Target, a DUF559 domain-containing protein from Alphaproteobacteria: MERFKSRARRLRESQTSAEAKLWQALRNRQLARWKLRRQHPVDRYVVDFATLDGKLIIEVDGVTHSSSAEIERDKARTEVLEACGFRVLRVSNTDVYENLEGVLELIETSLRFE

Starting binder, a nanobody: EVQLLESGGGEVQPGGSLRLSCAASGFTVSSSPMSWYRQAPGKQREWVSVIFPRGLTLYAESVKGRFTISRDNAKNTLYLQMSSLRAEDTAVYYCARDRSLTSGPPPESWGQGTLVTVKP

Backbone model:
């Protein structure tokens, strides 16, 4: 039992691995000019990725939120981040593992200027 | 000229299924994000789902697990497979050539819409 990771620990490890995979891809792309930051403080929160120049936050979400309390906390978090001037993109761990190129396309499209 | 022509709407019982189609011309459906939106009577138009050129799909929370967006590049057609339909899914459904999901510009073009009615 103690050698088998708990569900919460497994989810955190999966989320961390997806974050690391996305981070490595972002650094290896022509997105360097946006100077993406990992685990960046914005107001009272720490976000997975942020670019100040692009005013974009990227969050890699794990398990689907199903309780009303969790949904309201996510709304409040997003409202604060948007009040700070950021746009917020959320992608799932599964998307990062199964369609990394699509996730990068979403991010690039969101940062495109003309 | 860009055209988007939706079809497949109709009346269905709760729990039923429908497949919507959107035939595109004037551009290739795989060249831009393609979305479905819907507008219920008296409500604002809301986003339902998107498929990106490289295949990433995203869904509104209200339809996740029940709706599946797909495309057939050979037929230049976008699809929305709807299952486990509920009364709140009653709306006019619109196909759209999109640009970005976040605070970017609105879709470049829209279809005329197809009505889906879920009867009690």
């Amino acid at each position: 039992m103690e050698r088998f990771k708990s569900r919460a620990r497994r989810l955190r490890e999966s989320q961390t691995s997806a974050e690391a995979k996305l981070w490595q891809a972002l650094r290896n792309r022509q997105l360097a000019r946006w100077k993406l930051r990992r685990q960046h403080p914005v107001d009272r929160y720490v976000v997975d990725f942020a670019t100040l120049d692009g005013k974009l936050i990227i969050e890699v979400d794990g398990v689907t939120h199903s309780s009303s309390a969790e949904i309201e906390r996510d709304k409040a978090r997003t409202e604060v981040l948007e009040a700070c001037g950021f746009r917020v993109l959320r992608v799932s761990n599964t998307d990062v593992y199964e369609n990394l190129e699509g996730v990068l396309e979403l991010i690039e499209t969101s940062l495109r200027f003309e | 000229e860009v055209q988007l022509l939706e079809s497949g709407g109709g009346e269905v019982q709760p729990g039923g299924s429908l497949r919507l189609s959107c035939a595109a011309s004037g551009f290739t459906v795989s060249s831009s994000p393609m979305s479905w939106y819907r507008q219920a009577p008296g409500k604002q138009r809301e986003w339902v789902s998107v498929i990106f050129p490289r295949g990433l799909t995203l869904y509104a929370e209200s339809v996740k697990g029940r709706f599946t967006i797909s495309r057939d590049n050979a037929k230049n057609t976008l699809y929305l497979q709807m299952s486990s339909l509920r009364a709140e899914d009653t709306a006019v459904y619109y196909c759209a050539r999109d640009r970005s999901l976040t605070s970017g510009p609105p879709p470049e073009s829209w279809g005329q819409g197809t009505l889906v009615t879920v009867k009690p």

The site includes a target helix bearing Gly102, Glu105 and Leu106, and a strand bearing Arg87 and Leu89. The binder's CDR2 loop starts against the helix, and its CDR3 loop against the strand. All structures and changes in binding described here are predicted, and none has been measured. Each round makes swaps in the template, the best binder so far.

Problem 1. What does Leu58→Tyr do in CDR2?

Solution. It comes out far behind in the prediction. Leucine rests on target Leu106, whereas the tyrosine variant cannot be placed reliably. A bulkier, hydroxyl-tipped ring may fit this nonpolar spot poorly.

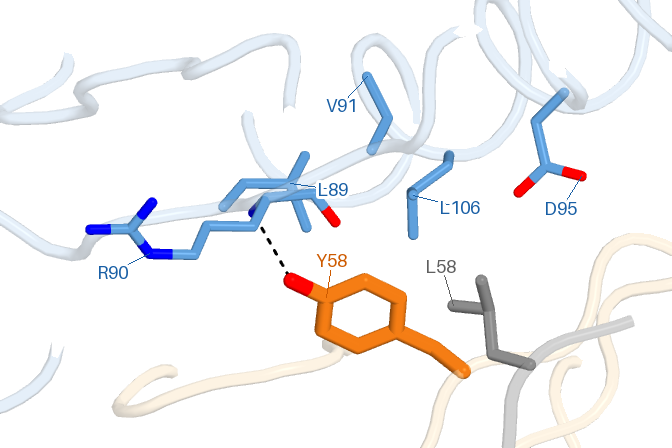
Leu58→Tyr near target Asp95 and Leu106, with the old side chain gray, the new one orange and target residues blue. Throughout, dashed lines are the polar contacts of just the one model drawn; the text goes by what most predictions agree on, which may be fewer bonds.

Problem 2. How do Pro53→Tyr in CDR2 and Thr102→Asp and Ser103→Glu in CDR3 fare?

Solution. The variant is a far poorer predicted binder. The original residues touch target Glu105, Leu89 and Arg87, respectively. No dependable pose emerges afterward, so contacts cannot show which swap is responsible.

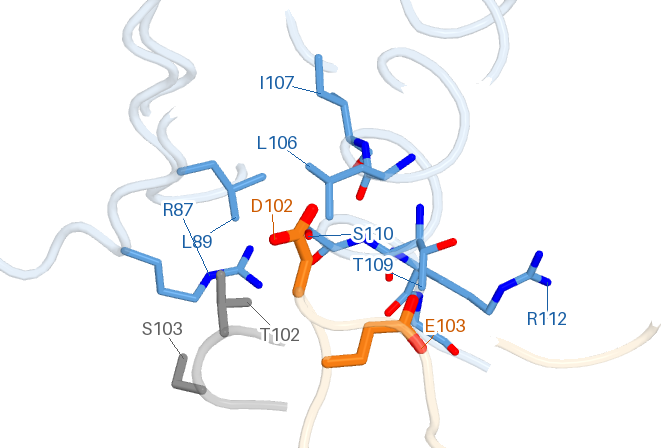
Thr102→Asp and Ser103→Glu, laid onto the template's pose near target Arg87 and Leu89.

Problem 3. What follows from Phe52→Leu in CDR2 with Pro105→Ser in CDR3?

Solution. The pair comes out ahead in the prediction and enters the template. Leu52 keeps phenylalanine's contact with target Leu106 and adds Glu105, while binder position 105 has no lasting contact either way.

The pose shifts. Binder Arg54 trades its contacts with target Asn99 and Glu101 for salt bridges to Glu105 and Glu108. Binder Leu56 reaches target Glu101, and binder Pro53 leaves target Glu105. The smaller Leu52 may let CDR2 settle differently, but neither swap is tested alone.

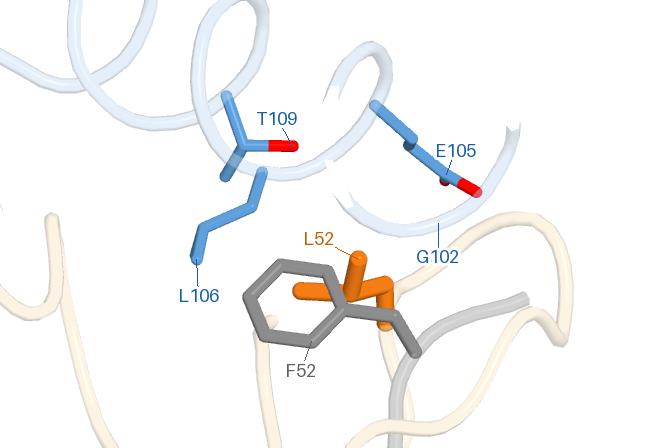
Phe52→Leu beside target Glu105 and Leu106.

Problem 4. How does Ser100→Gln in CDR3 compare?

Solution. It is a poorer predicted binder. The backbone hydrogen bond to target Ser110 survives, but the packing against that residue goes. Glutamine may be too long to sit as closely.

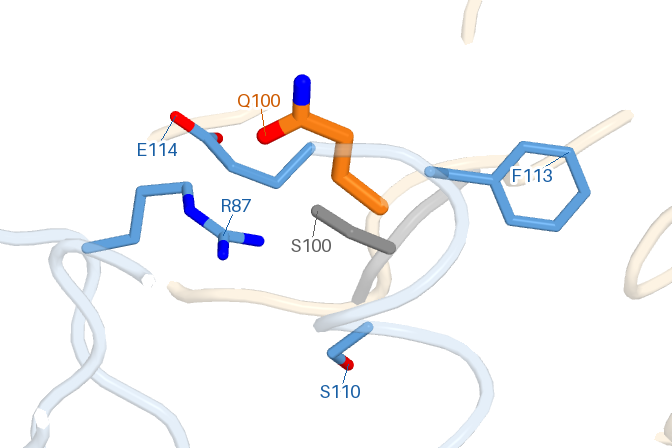
Ser100→Gln near target Ser110 and Phe113.

Problem 5. What happens with Leu56→Ser and Leu58→Phe in CDR2, plus Gly104→Asn in CDR3?

Solution. This better predicted binder becomes the template. Where binder Leu56 lay against target Glu101, Gly102 and Glu105, serine stays on Gly102 and hydrogen-bonds to Glu105 through both backbone and side chain. Phe58 adds target Val103 to leucine's contacts with Asp95, Gly102 and Leu106. Asn104 rests on target Glu82, which glycine only grazed. Binder Arg54 loses its salt bridge to target Glu105. The new hydrogen bonds may outweigh that loss, though this round cannot separate the swaps.

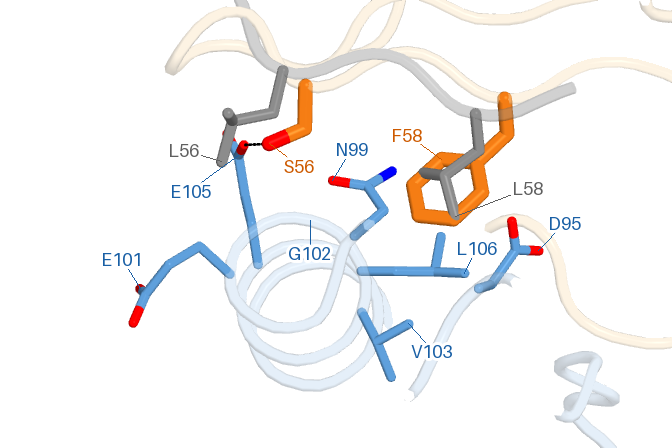
Leu58→Phe and Leu56→Ser with target Asp95, Gly102, Glu105 and Leu106.

Problem 6. Where do Leu52→Lys, Phe58→Val and the CDR3 swap Arg99→Leu lead?

Solution. They fall far behind in the prediction, leaving no trustworthy pose. In the template, Leu52 and Phe58 both cover target Leu106, while Arg99 only brushes target Thr109 and Phe113. Adding charge and removing bulk at a nonpolar patch could be costly, but the cause is unresolved.

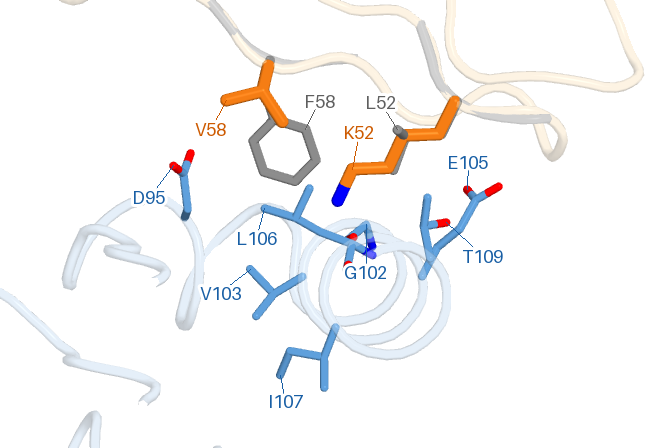
Phe58→Val and Leu52→Lys, laid onto the template's pose near target Glu105 and Leu106.

Problem 7. What about Ser100→Thr with Thr102→Tyr in CDR3?

Solution. The result is a poorer predicted binder. Binder position 100 loses its hold on target Ser110. Tyr102 keeps threonine's contact with target Arg87, leaves Val88, and reaches Ser110 while hydrogen-bonding to the Glu114 backbone. These gains apparently do not cover the losses, and either swap could be responsible.

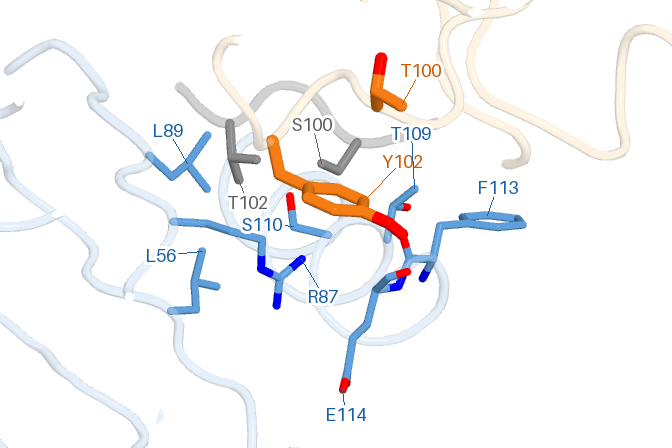
Thr102→Tyr and Ser100→Thr near target Arg87, Ser110 and Glu114.

Problem 8. What does Asn104→Gly do alone?

Solution. The prediction is about level, and the template keeps asparagine. Contact with target Glu82 dwindles to a light touch, suggesting that this packing contributes little.

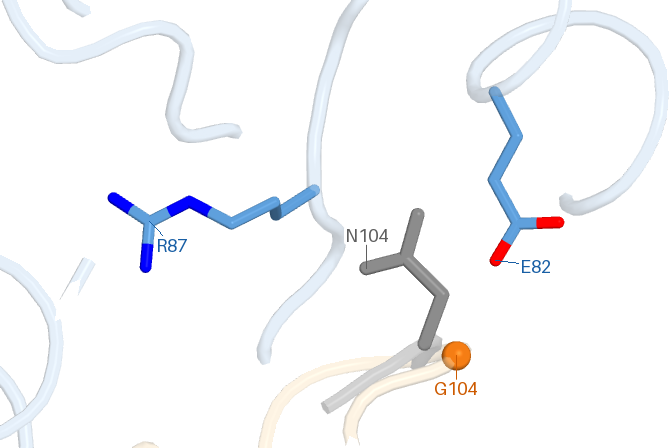
Asn104→Gly near target Glu82 and Arg87.

Problem 9. How do Thr57→Ser in CDR2 and Leu101→His and Ser103→Leu in CDR3 fare?

Solution. Together they come out behind in the prediction. Ser57 keeps the backbone hydrogen bond to target Asn99. Leu101 sat against target Leu106, but the more polar histidine only skims it and Leu89. Leu103 retains backbone pairing with target Val88 and moves its packing from there to Arg90. Lacking a hydroxyl, it loses serine's hydrogen bonds to target Glu82 and the Val88 backbone, although binder Asn104 gains one to Glu82. Either CDR3 swap could explain the decline.

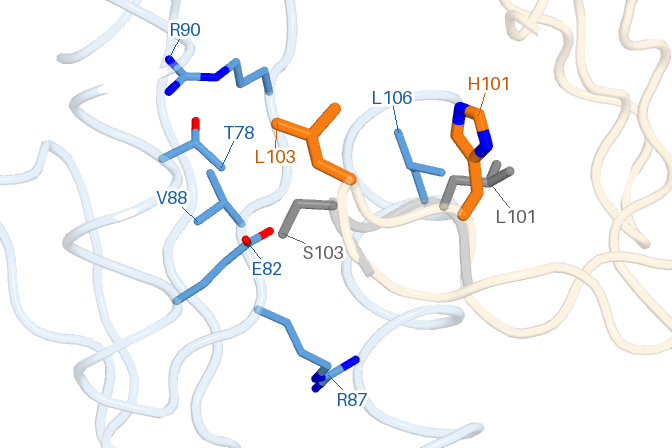
Ser103→Leu and Leu101→His with target Glu82, Val88, Arg90 and Leu106.

Problem 10. What does Phe58→Leu do alone?

Solution. Leucine comes out ahead in the prediction and is carried forward. It keeps target Gly102 and Leu106 while giving up Asp95 and Val103, so fit seems to matter more than reach. Taken with round 8, this points indirectly to Ser56 as the useful swap in round 5.

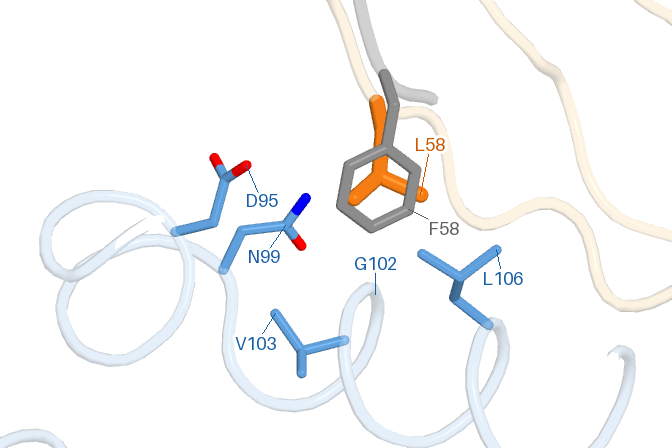
Phe58→Leu among target Asp95, Gly102, Val103 and Leu106.

Problem 11. What comes of Arg54→Lys, Ser100→Ala and Ser103→Thr?

Solution. Predicted binding is much the same, so the template stands. Lys54 preserves arginine's contacts with target Glu105 and its salt bridge to Glu108, but lies near the target's similarly charged Arg112. Ala100 stays on target Ser110 and adds backbone hydrogen bonds to it and Phe113. Thr103, which also carries a hydroxyl, keeps serine's bonds and touches target Thr78. These conservative swaps may each be neutral, or their effects may cancel.

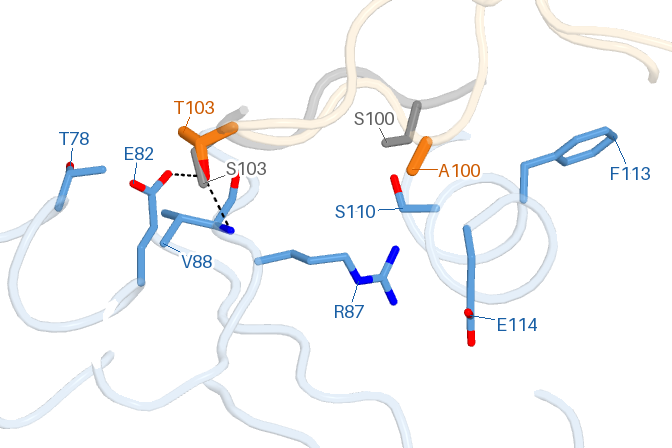
Ser103→Thr and Ser100→Ala with target Glu82, Val88, Ser110 and Phe113.

Problem 12. How does CDR2 respond to Ser56→His and Thr57→Lys?

Solution. The prediction hardly moves, and neither swap is kept. Histidine maintains the hydrogen bonds to target Glu105, with packing shifted to Glu101 and Gly102. Binder position 57 still bonds to target Asn99 through its backbone, which may explain its tolerance.

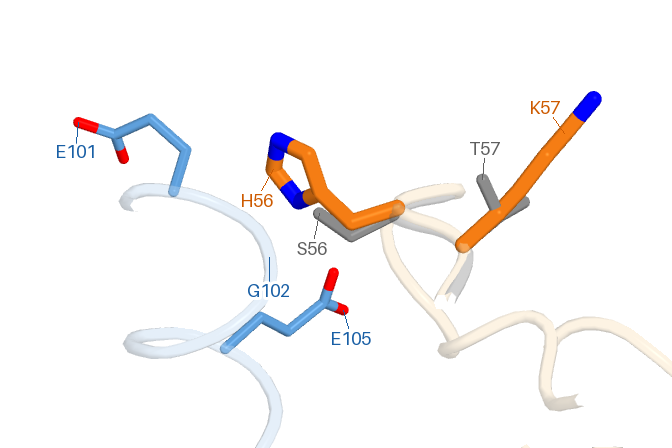
Ser56→His and Thr57→Lys near target Glu101, Gly102 and Glu105.

Problem 13. What is the effect of Leu52→His with Ser103→Lys?

Solution. A far poorer predicted binder results, with no credible placement. The swaps remove both a nonpolar partner of target Leu106 and the hydroxyl that bonds to target Glu82 and Val88. Either loss might matter.

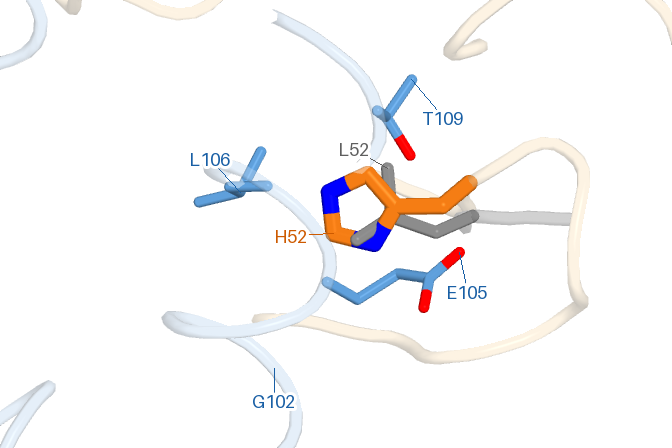
Leu52→His beside target Glu105 and Leu106.

Problem 14. How does Leu52→Gln compare?

Solution. It comes out behind in the prediction. Glutamine still lies against target Glu105 and Leu106 and adds hydrogen bonds to the backbone of Gly102 and Leu106. Binder Leu58 gains target Asp95, but binder Ser56 loses its packing and backbone bond to target Glu105. A polar amide seems a poor exchange for leucine's nonpolar tip.

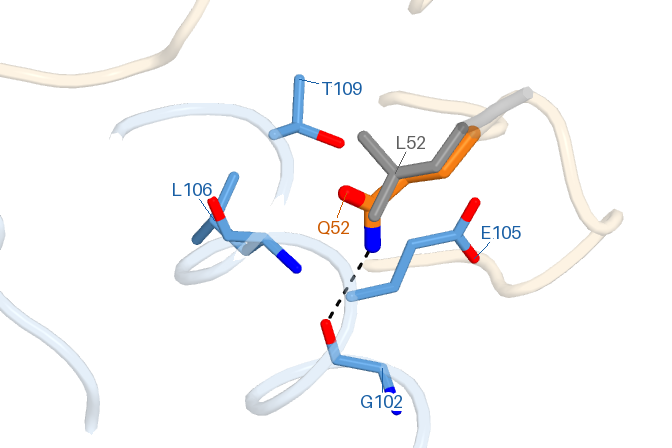
Leu52→Gln with target Gly102, Glu105 and Leu106.

Problem 15. What does Ser56→Asn do?

Solution. It roughly ties in the prediction, and serine stays. Asparagine loses the backbone bond to target Glu105 and moves its packing to Glu101 and Gly102. Its side chain still hydrogen-bonds to Glu105, which may be enough.

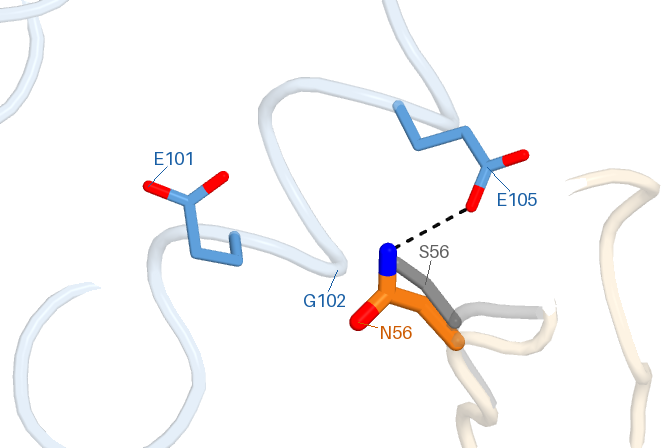
Ser56→Asn near target Glu101, Gly102 and Glu105.

Problem 16. What happens with Leu52→Asn?

Solution. The variant lands far behind in the prediction. Asparagine touches target Glu105 but loses Leu106, while binder Leu58 picks up target Asp95. Polar like glutamine but shorter, it probably covers the nonpolar patch less well.

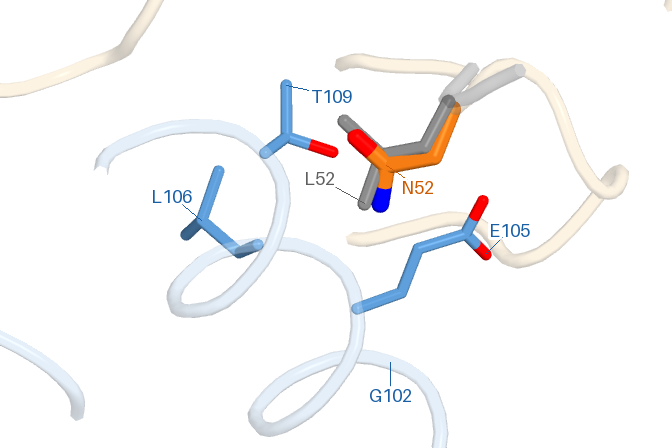
Leu52→Asn beside target Glu105 and Leu106.

The template from round 10 is the best of the series and a far better predicted binder than the start, with a confidently modelled interface. It carries Phe52→Leu, Leu56→Ser, Gly104→Asn and Pro105→Ser.

Its sequence: EVQLLESGGGEVQPGGSLRLSCAASGFTVSSSPMSWYRQAPGKQREWVSVILPRGSTLYAESVKGRFTISRDNAKNTLYLQMSSLRAEDTAVYYCARDRSLTSNSPPESWGQGTLVTVKP

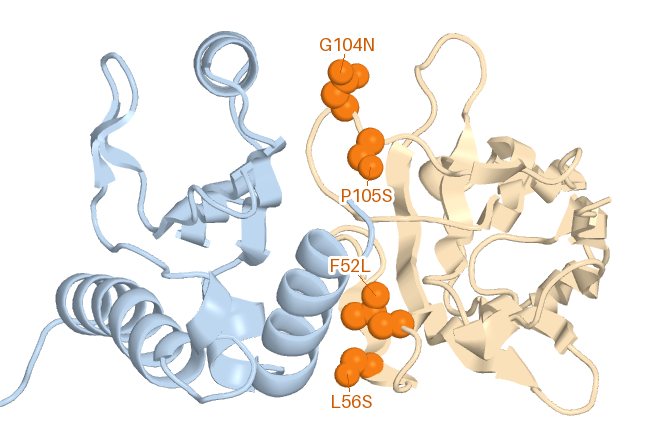
The final complex, with the target pale blue, the binder pale orange and side chains that differ from the start as orange spheres.

The predictions favor a binder that surrounds target Leu106 with medium-sized nonpolar side chains: leucines at 52 and 58 and, on less direct evidence, 101. Along the helix's acidic side, they favor a hydrogen-bond donor at binder position 56 for target Glu105, while a positive residue at 54 pairs with target Glu108. In CDR3, they lean toward a small residue at 100 against target Ser110, threonine at 102 on the strand, and a small hydroxyl-bearing residue at 103 for target Glu82 and Val88. Untested support comes from binder Pro33 on target Thr109 and Phe113, and from binder Lys64's salt bridge to target Asp95. The predictions argue against polar residues at binder position 52, aromatic rings at 58 and a long side chain at 100.